Editing a minibinder against a bacterial four-helix bundle protein

The target, a bacterial four-helix bundle protein or one domain of it: MYHSFEDLDVWKKACRLATDTYTALKECRDYGLKDQMTRAAVSVASNIAEGAERDSKAEFARFMHIAKGSAAELRTQLYIATRLGVIPAPRAQELVEETKHIAAMLQNLTAKVHVKPKT

The starting binder, 73 residues long: SKDEIIDEILDELKDVLNDGQAQFLRHLLEALAKKSPAGKSAKGFFNYLLEEAEGEPEVIKHLEKGKEIMKKL

Here is the predicted structure of the unmutated complex.
């Protein structure tokens, strides 16, 4: 059926991160921070999908780097949310770890594209 | 209207999505309606939910119906 971004584990994890971010912010009344965090979370998944639909290795890598930037943005916002008491610290820490895991997966994907040996 | 179609999709899924999933899907459907890049993930997210729903035929029925309604966008 599909042999595109839907098969990428990192994309599936990004979708879970996005839905978990919305859930964690359900009671958040800081609407500006909530908007920024949910946008960053969606951007992780959407940029992975965009890059996976490109035909060139350079464009693929470019979108993976953008997605990694969005993951770092969300990670920063999770630290802020913790300090403001908007998200319980244990929950925010789980999401922080997931952003790190996704960032590492994205880094590995771009490294393989750059250094992949010739056949 | 496109807002009405989006509401119809989310109403179909109200008993099968948790709150975070529903909010994320609404975001993707709104992006799809505006032809924004994030909207490209809407169909894929339905397929992800269908994969997660393996073995739950009532959930699958609702997801497939929501996916069919999405074609109106």
């Amino acid at each position: 059926m599909y042999h595109s971004f839907e098969d990428l584990d990192v994309w599936k994890k990004a979708c879970r991160l996005a839905t978990d971010t919305y859930t964690a912010l359900k009671e958040c009344r800081d609407y500006g921070l909530k908007d920024q965090m949910t946008r960053a979370a969606v951007s992780v998944a959407s940029n992975i999908a965009e890059g996976a639909e490109r035909d060139s290795k350079a464009e693929f890598a470019r979108f993976m780097h953008i997605a990694k930037g969005s993951a770092a943005e969300l990670r920063t916002q999770l630290y802020i949310a913790t300090r403001l008491g908007v998200i319980p610290a244990p929950r925010a820490q789980e999401l922080v770890e997931e952003t790190k895991h996704i960032a590492a997966m994205l880094q590995n994907l771009t490294a393989k594209v750059h250094v992949k040996p010739k056949t | 209207s496109k807002d009405e179609i989006i509401d119809e999709i989310l109403d179909e899924l109200k008993d099968v999505l948790n709150d975070g999933q529903a909010q994320f899907l609404r975001h993707l459907l709104e992006a799809l309606a505006k032809k924004s890049p994030a909207g490209k993930s809407a169909k894929g997210f339905f397929n992800y939910l269908l994969e997660e729903a393996e073995g739950e035929p009532e959930v699958i029925k609702h997801l497939e119906k929501g996916k069919e309604i999405m074609k109106k966008l």

The site is largely helical. Binder helix 2 lies against the target around Thr19, Tyr22 and Val42, while binder helix 3 meets target Trp11, Cys15 and several charged residues. All structures and binding outcomes here are a computer model's predictions, not measurements. Each mutant is made from the current lead, the best design so far, and compared with it.

1. Problem: Phe24, in binder helix 2, rests against target Cys15, Ala18, Thr19, Tyr22 and Val42. What follows from editing phenylalanine 24 to proline? Solution: The modelled interface deteriorates sharply, and the edit is dropped. The model finds no reliable placement for the binder. Proline removes the aromatic ring and probably also distorts the helix.

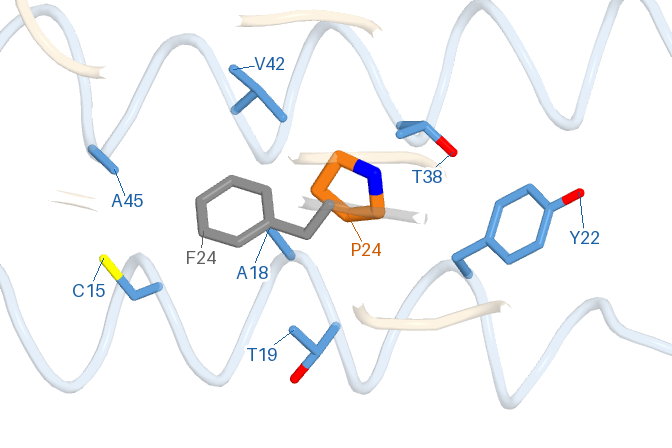
Phenylalanine 24 (gray, old) to proline (orange, new), with target residues in blue, including Cys15, Tyr22 and Val42. Each close-up shows one of several predicted models, with close polar atoms joined by dashes; some don't hold up in repeat predictions, and the text doesn't count them.

2. Problem: The backbone of Gly20, in binder helix 2, hydrogen-bonds to target Thr23. How does glycine 20 to alanine fare? Solution: By the model, this mutant is far less likely to bind, so glycine stays. No convincing bound arrangement emerges, which suggests that the helices approach too closely here to admit even a methyl group.

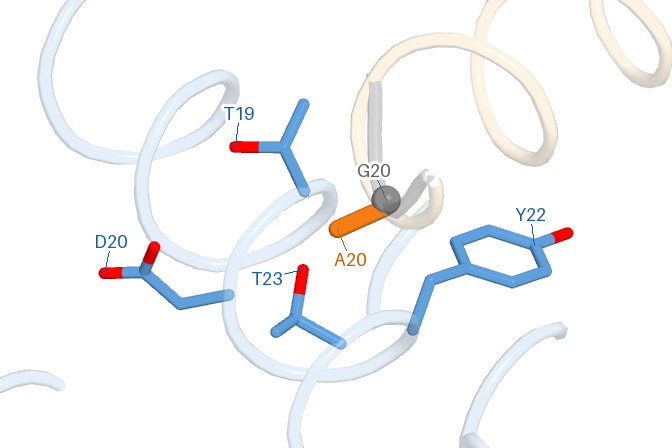
Glycine 20 to alanine, overlaid on the earlier pose beside target Thr19, Tyr22 and Thr23.

3. Problem: Ala33, in binder helix 2, has no consistent contact with the target. What does alanine 33 to valine do? Solution: The modelled interface improves, and this mutant becomes the current lead. Valine makes no lasting contact either, but binder Ala38 gains a backbone hydrogen bond to target Ser46. The benefit may be indirect, through a shift in the nearby backbone.

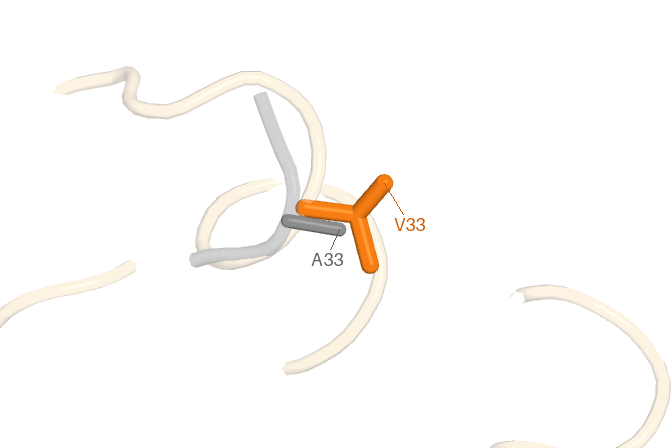
Alanine 33 to valine, with no target residue near enough to show.

4. Problem: Lys40, in binder helix 3, forms a salt bridge with target Glu50. What comes of lysine 40 to tyrosine? Solution: The edit is predicted to destabilize the complex greatly and is discarded. Tyrosine leans on target Phe5 and Glu50, but the salt bridge and the binder's Ala38 hydrogen bond disappear. Ring packing seems a poor substitute for the charge pair.

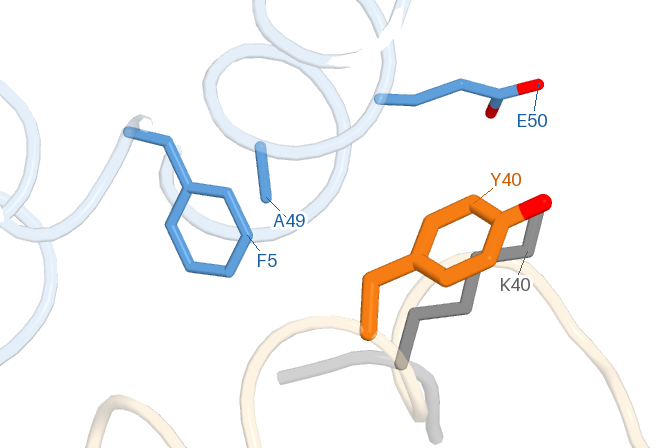
Lysine 40 to tyrosine, near target Phe5, Ala49 and Glu50.

5. Problem: Binder Gly20 meets target Thr23 through a backbone hydrogen bond. What is the effect of glycine 20 to valine? Solution: Predicted binding becomes far less likely, and the current lead stands. The model cannot place this mutant with confidence. As with alanine, crowding is the likely cause.

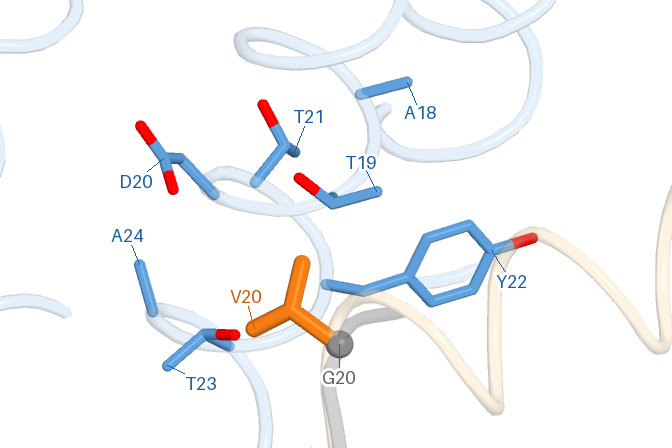
Glycine 20 to valine, superimposed on the earlier pose alongside target Ala18 through Ala24.

6. Problem: Glu51, in binder helix 3, makes a salt bridge to target Lys12. How does the complex respond to glutamate 51 to arginine? Solution: The modelled interface deteriorates severely, so glutamate remains. Arginine finds no steady partner, and the hydrogen bonds from binder Ala38 and Tyr48 to target Ser46 and Arg16, respectively, are lost. Reversing the charge probably turns attraction into repulsion.

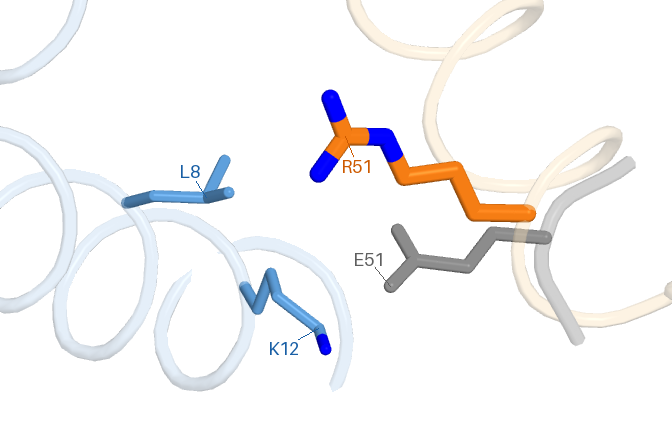
Glutamate 51 to arginine, with target Leu8 and Lys12.

7. Problem: His27, in binder helix 2, hydrogen-bonds to target Tyr22 and touches target Arg39 and Val42. What happens with histidine 27 to valine? Solution: The modelled interface is about as good as before, and the current lead is kept. Valine retains only the Val42 contact, so histidine's hydrogen bond appears to contribute little.

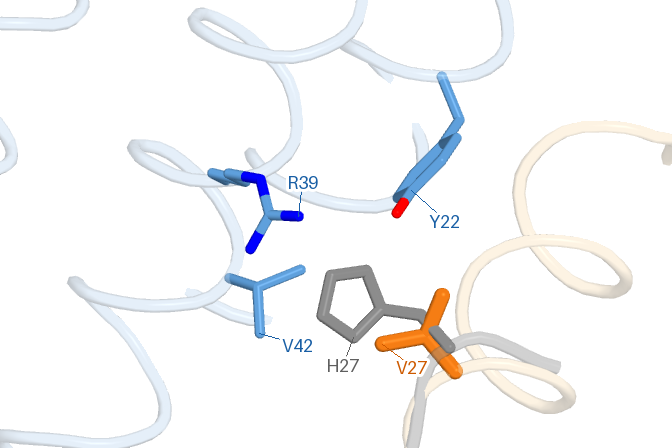
Histidine 27 to valine, beside target Tyr22, Arg39 and Val42.

8. Problem: Binder Phe24 spans target Cys15, Ala18, Thr19, Tyr22 and Val42. Where does phenylalanine 24 to valine leave the design? Solution: The model makes it much less likely to bind, and the edit is rejected. Valine reaches only Ala18 and Thr19. Binder Tyr48 picks up target Cys15, but binder Asp19 leaves target Lys26, and binder His27 and Ala38 lose their hydrogen bonds. A small hydrophobic side chain apparently cannot cover this patch.

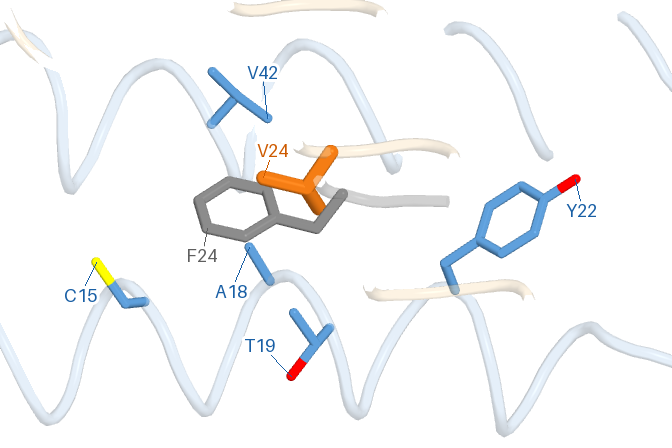
Phenylalanine 24 to valine, facing target Cys15, Ala18, Thr19, Tyr22 and Val42.

9. Problem: Ser41, in binder helix 3, only grazes target Phe5, Trp11, Ala45, Ser46 and Ala49. What results from serine 41 to phenylalanine? Solution: Strong destabilization of the complex is predicted, and the current lead is unchanged. The ring presses against target Phe5, Ser46, Ala49 and Glu50. Binder Tyr48 gains contact with target Cys15, while binder Ala38 loses its hydrogen bond. The rigid ring may fit this space poorly despite its contacts.

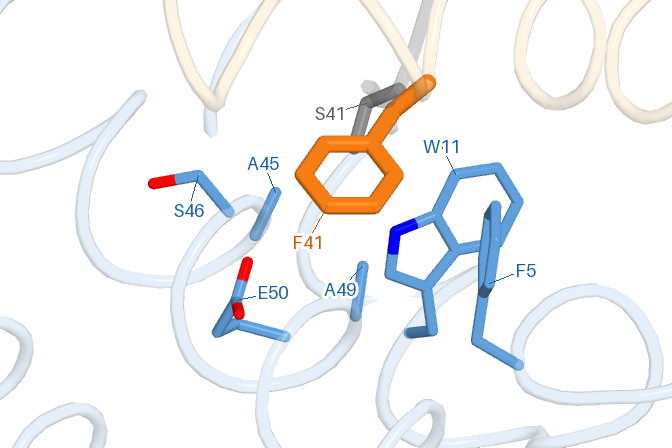
Serine 41 to phenylalanine, among target residues including Phe5, Ser46, Ala49 and Glu50.

10. Problem: Gly44, in binder helix 3, lightly brushes target Phe5, Glu6 and Trp11. How does glycine 44 to methionine turn out? Solution: The modelled interface deteriorates greatly, and glycine is retained. Methionine lies against those residues and target Glu53, but binder Asn47 loses its hydrogen bond to target Glu6, as does binder Ala38 to target Ser46. The added bulk may wedge the surfaces apart.

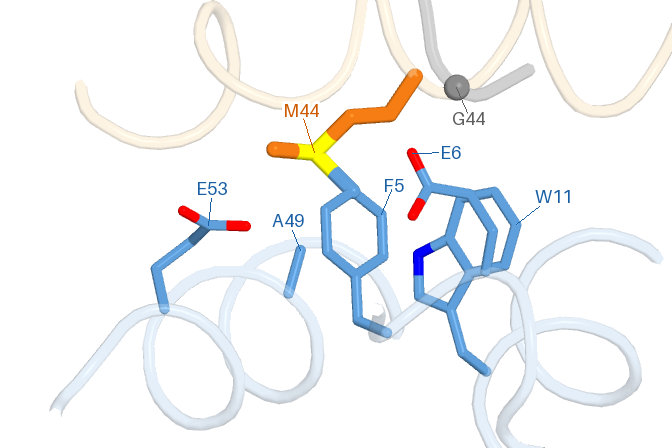
Glycine 44 to methionine, near target Phe5, Glu6, Trp11 and Glu53.

11. Problem: Tyr48, in binder helix 3, sits against target Trp11 and Lys12 and hydrogen-bonds to target Arg16. What does tyrosine 48 to arginine bring? Solution: This mutant is less likely to bind, by the model, and is set aside. Arginine touches Lys12, bringing like charges together, and binder Glu51 loses its salt bridge to that lysine. Repulsion and lost packing against Trp11 are plausible causes.

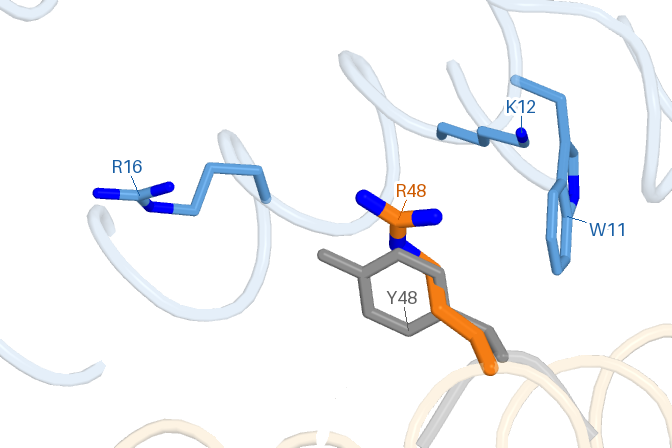
Tyrosine 48 to arginine, with target Trp11, Lys12 and Arg16.

12. Problem: Phe45, in binder helix 3, covers target Cys15 and Thr19. What is predicted for phenylalanine 45 to aspartate? Solution: The modelled complex is heavily destabilized, so phenylalanine stays. No dependable binding position is found. Aspartate probably fails because it removes hydrophobic packing and puts a charge where burial is costly.

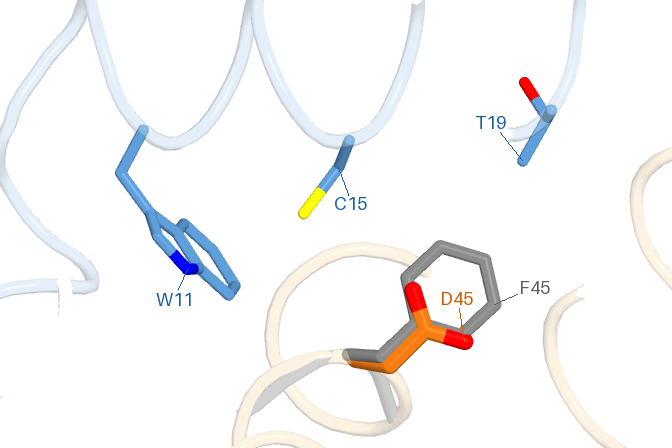
Phenylalanine 45 to aspartate, laid over the earlier pose by target Trp11, Cys15 and Thr19.

13. Problem: Binder Tyr48 contacts target Trp11 and Lys12, with a hydrogen bond to target Arg16. How does tyrosine 48 to leucine fare? Solution: The edit is predicted to stabilize the complex and joins Val33 in the current lead. Leucine gives up the hydrogen bond but nestles against target Trp11, Lys12 and Cys15. Uncharged, well-fitted packing seems to matter more here than a polar tip.

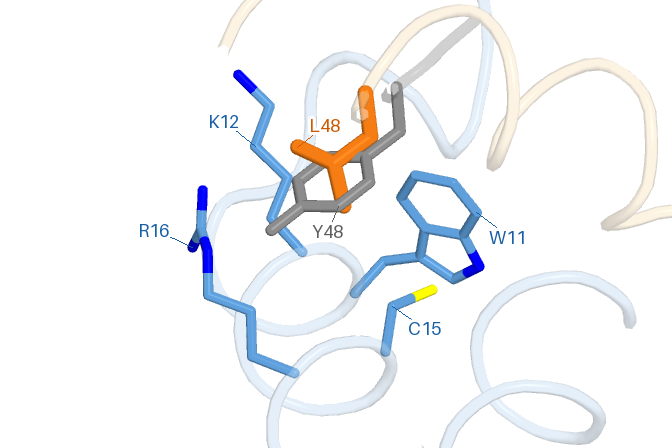
Tyrosine 48 to leucine, with target Trp11, Lys12, Cys15 and Arg16.

14. Problem: Leu32, in binder helix 2, makes no persistent target contact. What follows from leucine 32 to lysine? Solution: Predicted binding is essentially unchanged, and the edit is not adopted. Lysine also has no regular partner on the target, which may explain the tolerance, although binder Leu48 loses contact with target Cys15.

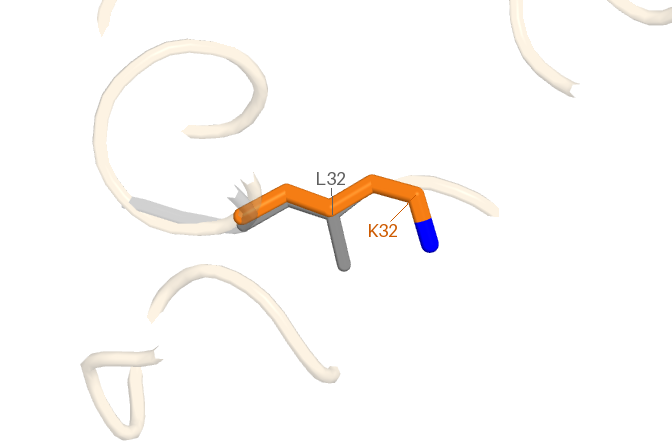
Leucine 32 to lysine, with no target residue within drawing range.

15. Problem: Gln23, in binder helix 2, lies against target Tyr22. What does glutamine 23 to glutamate do? Solution: The modelled interface holds level, so glutamine stays. Glutamate keeps the Tyr22 contact and adds a salt bridge to target Lys34. The new attraction may only repay the cost of drawing both charges away from water.

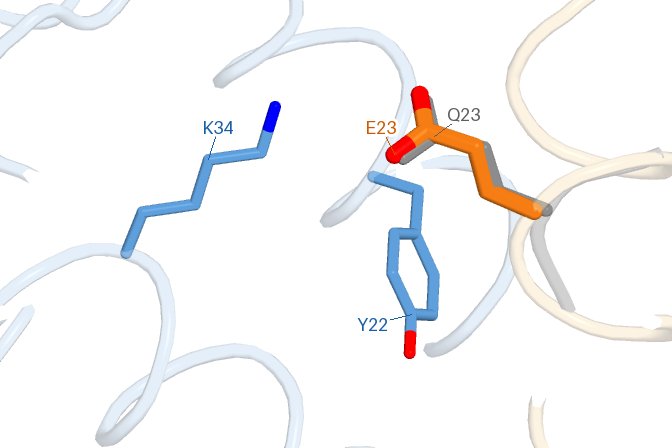
Glutamine 23 to glutamate, beside target Tyr22 and Lys34.

16. Problem: In the current lead, binder Ser41 hydrogen-bonds to target Trp11. What comes of serine 41 to methionine? Solution: The mutant is more likely to bind, by the model, and becomes the current lead. Methionine fits against target Phe5, Trp11, Ala45, Ser46 and Ala49, although binder His27 and Ala38 lose their hydrogen bonds. Its flexible chain probably adapts to a space that phenylalanine's ring could not fill comfortably.

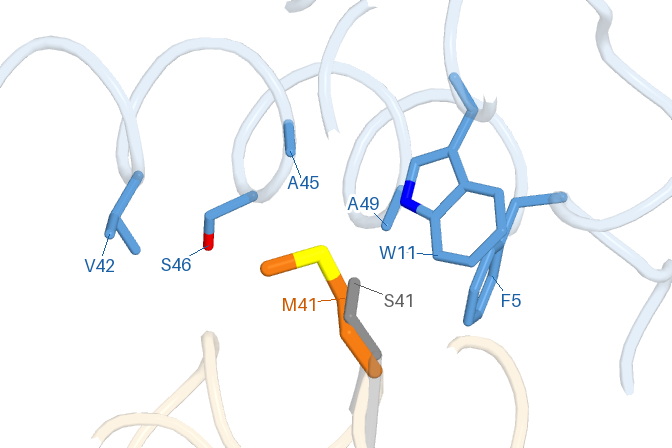
Serine 41 to methionine, among target Phe5, Trp11, Ala45, Ser46 and Ala49.

17. Problem: Binder Gly20 still makes its backbone hydrogen bond to target Thr23. What happens with glycine 20 to threonine? Solution: The modelled interface deteriorates steeply, and the edit is dropped. The binder's position on the target becomes uncertain. A polar side chain fails like the nonpolar ones, again suggesting a lack of room.

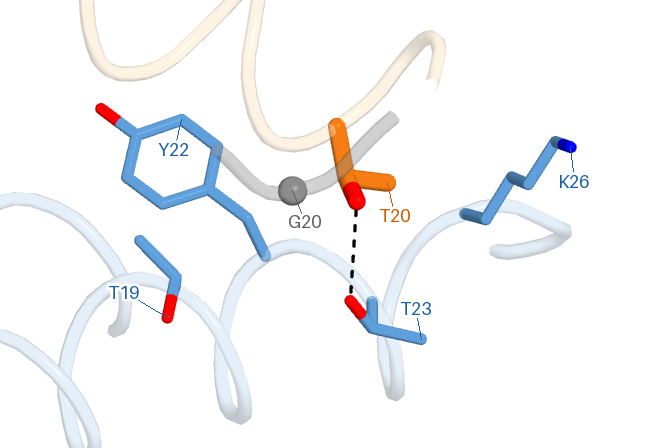
Glycine 20 to threonine, near target Thr19, Tyr22, Thr23 and Lys26.

The best design combines alanine 33 to valine, serine 41 to methionine and tyrosine 48 to leucine. Its interface is modelled with confidence, and it is predicted to be far more likely to bind than the starting design.

Its sequence: SKDEIIDEILDELKDVLNDGQAQFLRHLLEALVKKSPAGKMAKGFFNLLLEEAEGEPEVIKHLEKGKEIMKKL

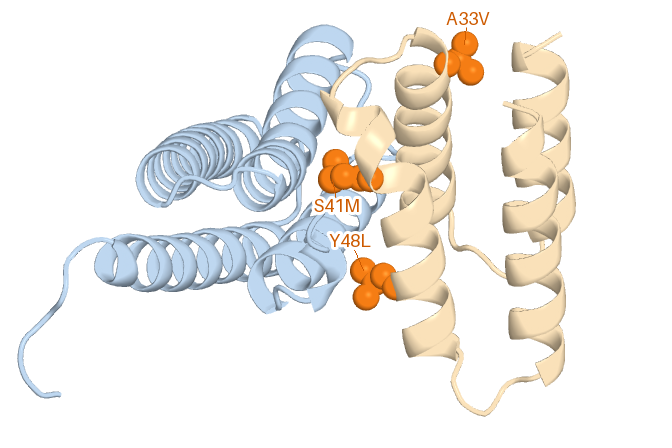
The final complex, with the target pale blue, the binder pale orange and the edited side chains Val33, Met41 and Leu48 as orange spheres.

Against this target, the predictions favor a hydrophobic core of well-fitted side chains. Binder Phe24 and Phe45 cover the patch around target Cys15 and Thr19, flexible Met41 settles by target Phe5 and Trp11, and Leu48 meets target Lys12 and Cys15. Valine at binder position 33 seems to help indirectly.

Around that core, they favor keeping binder Lys40 opposite target Glu50, binder Glu51 opposite target Lys12, and glycine at binder positions 20 and 44. Binder positions 23, 27 and 32 each tolerate the one edit tried. The predictions argue against adding bulk at those glycines, shrinking Phe24 or replacing it with proline, putting a rigid ring at 41, placing a negative charge at 45, and bringing positive charge near target Lys12.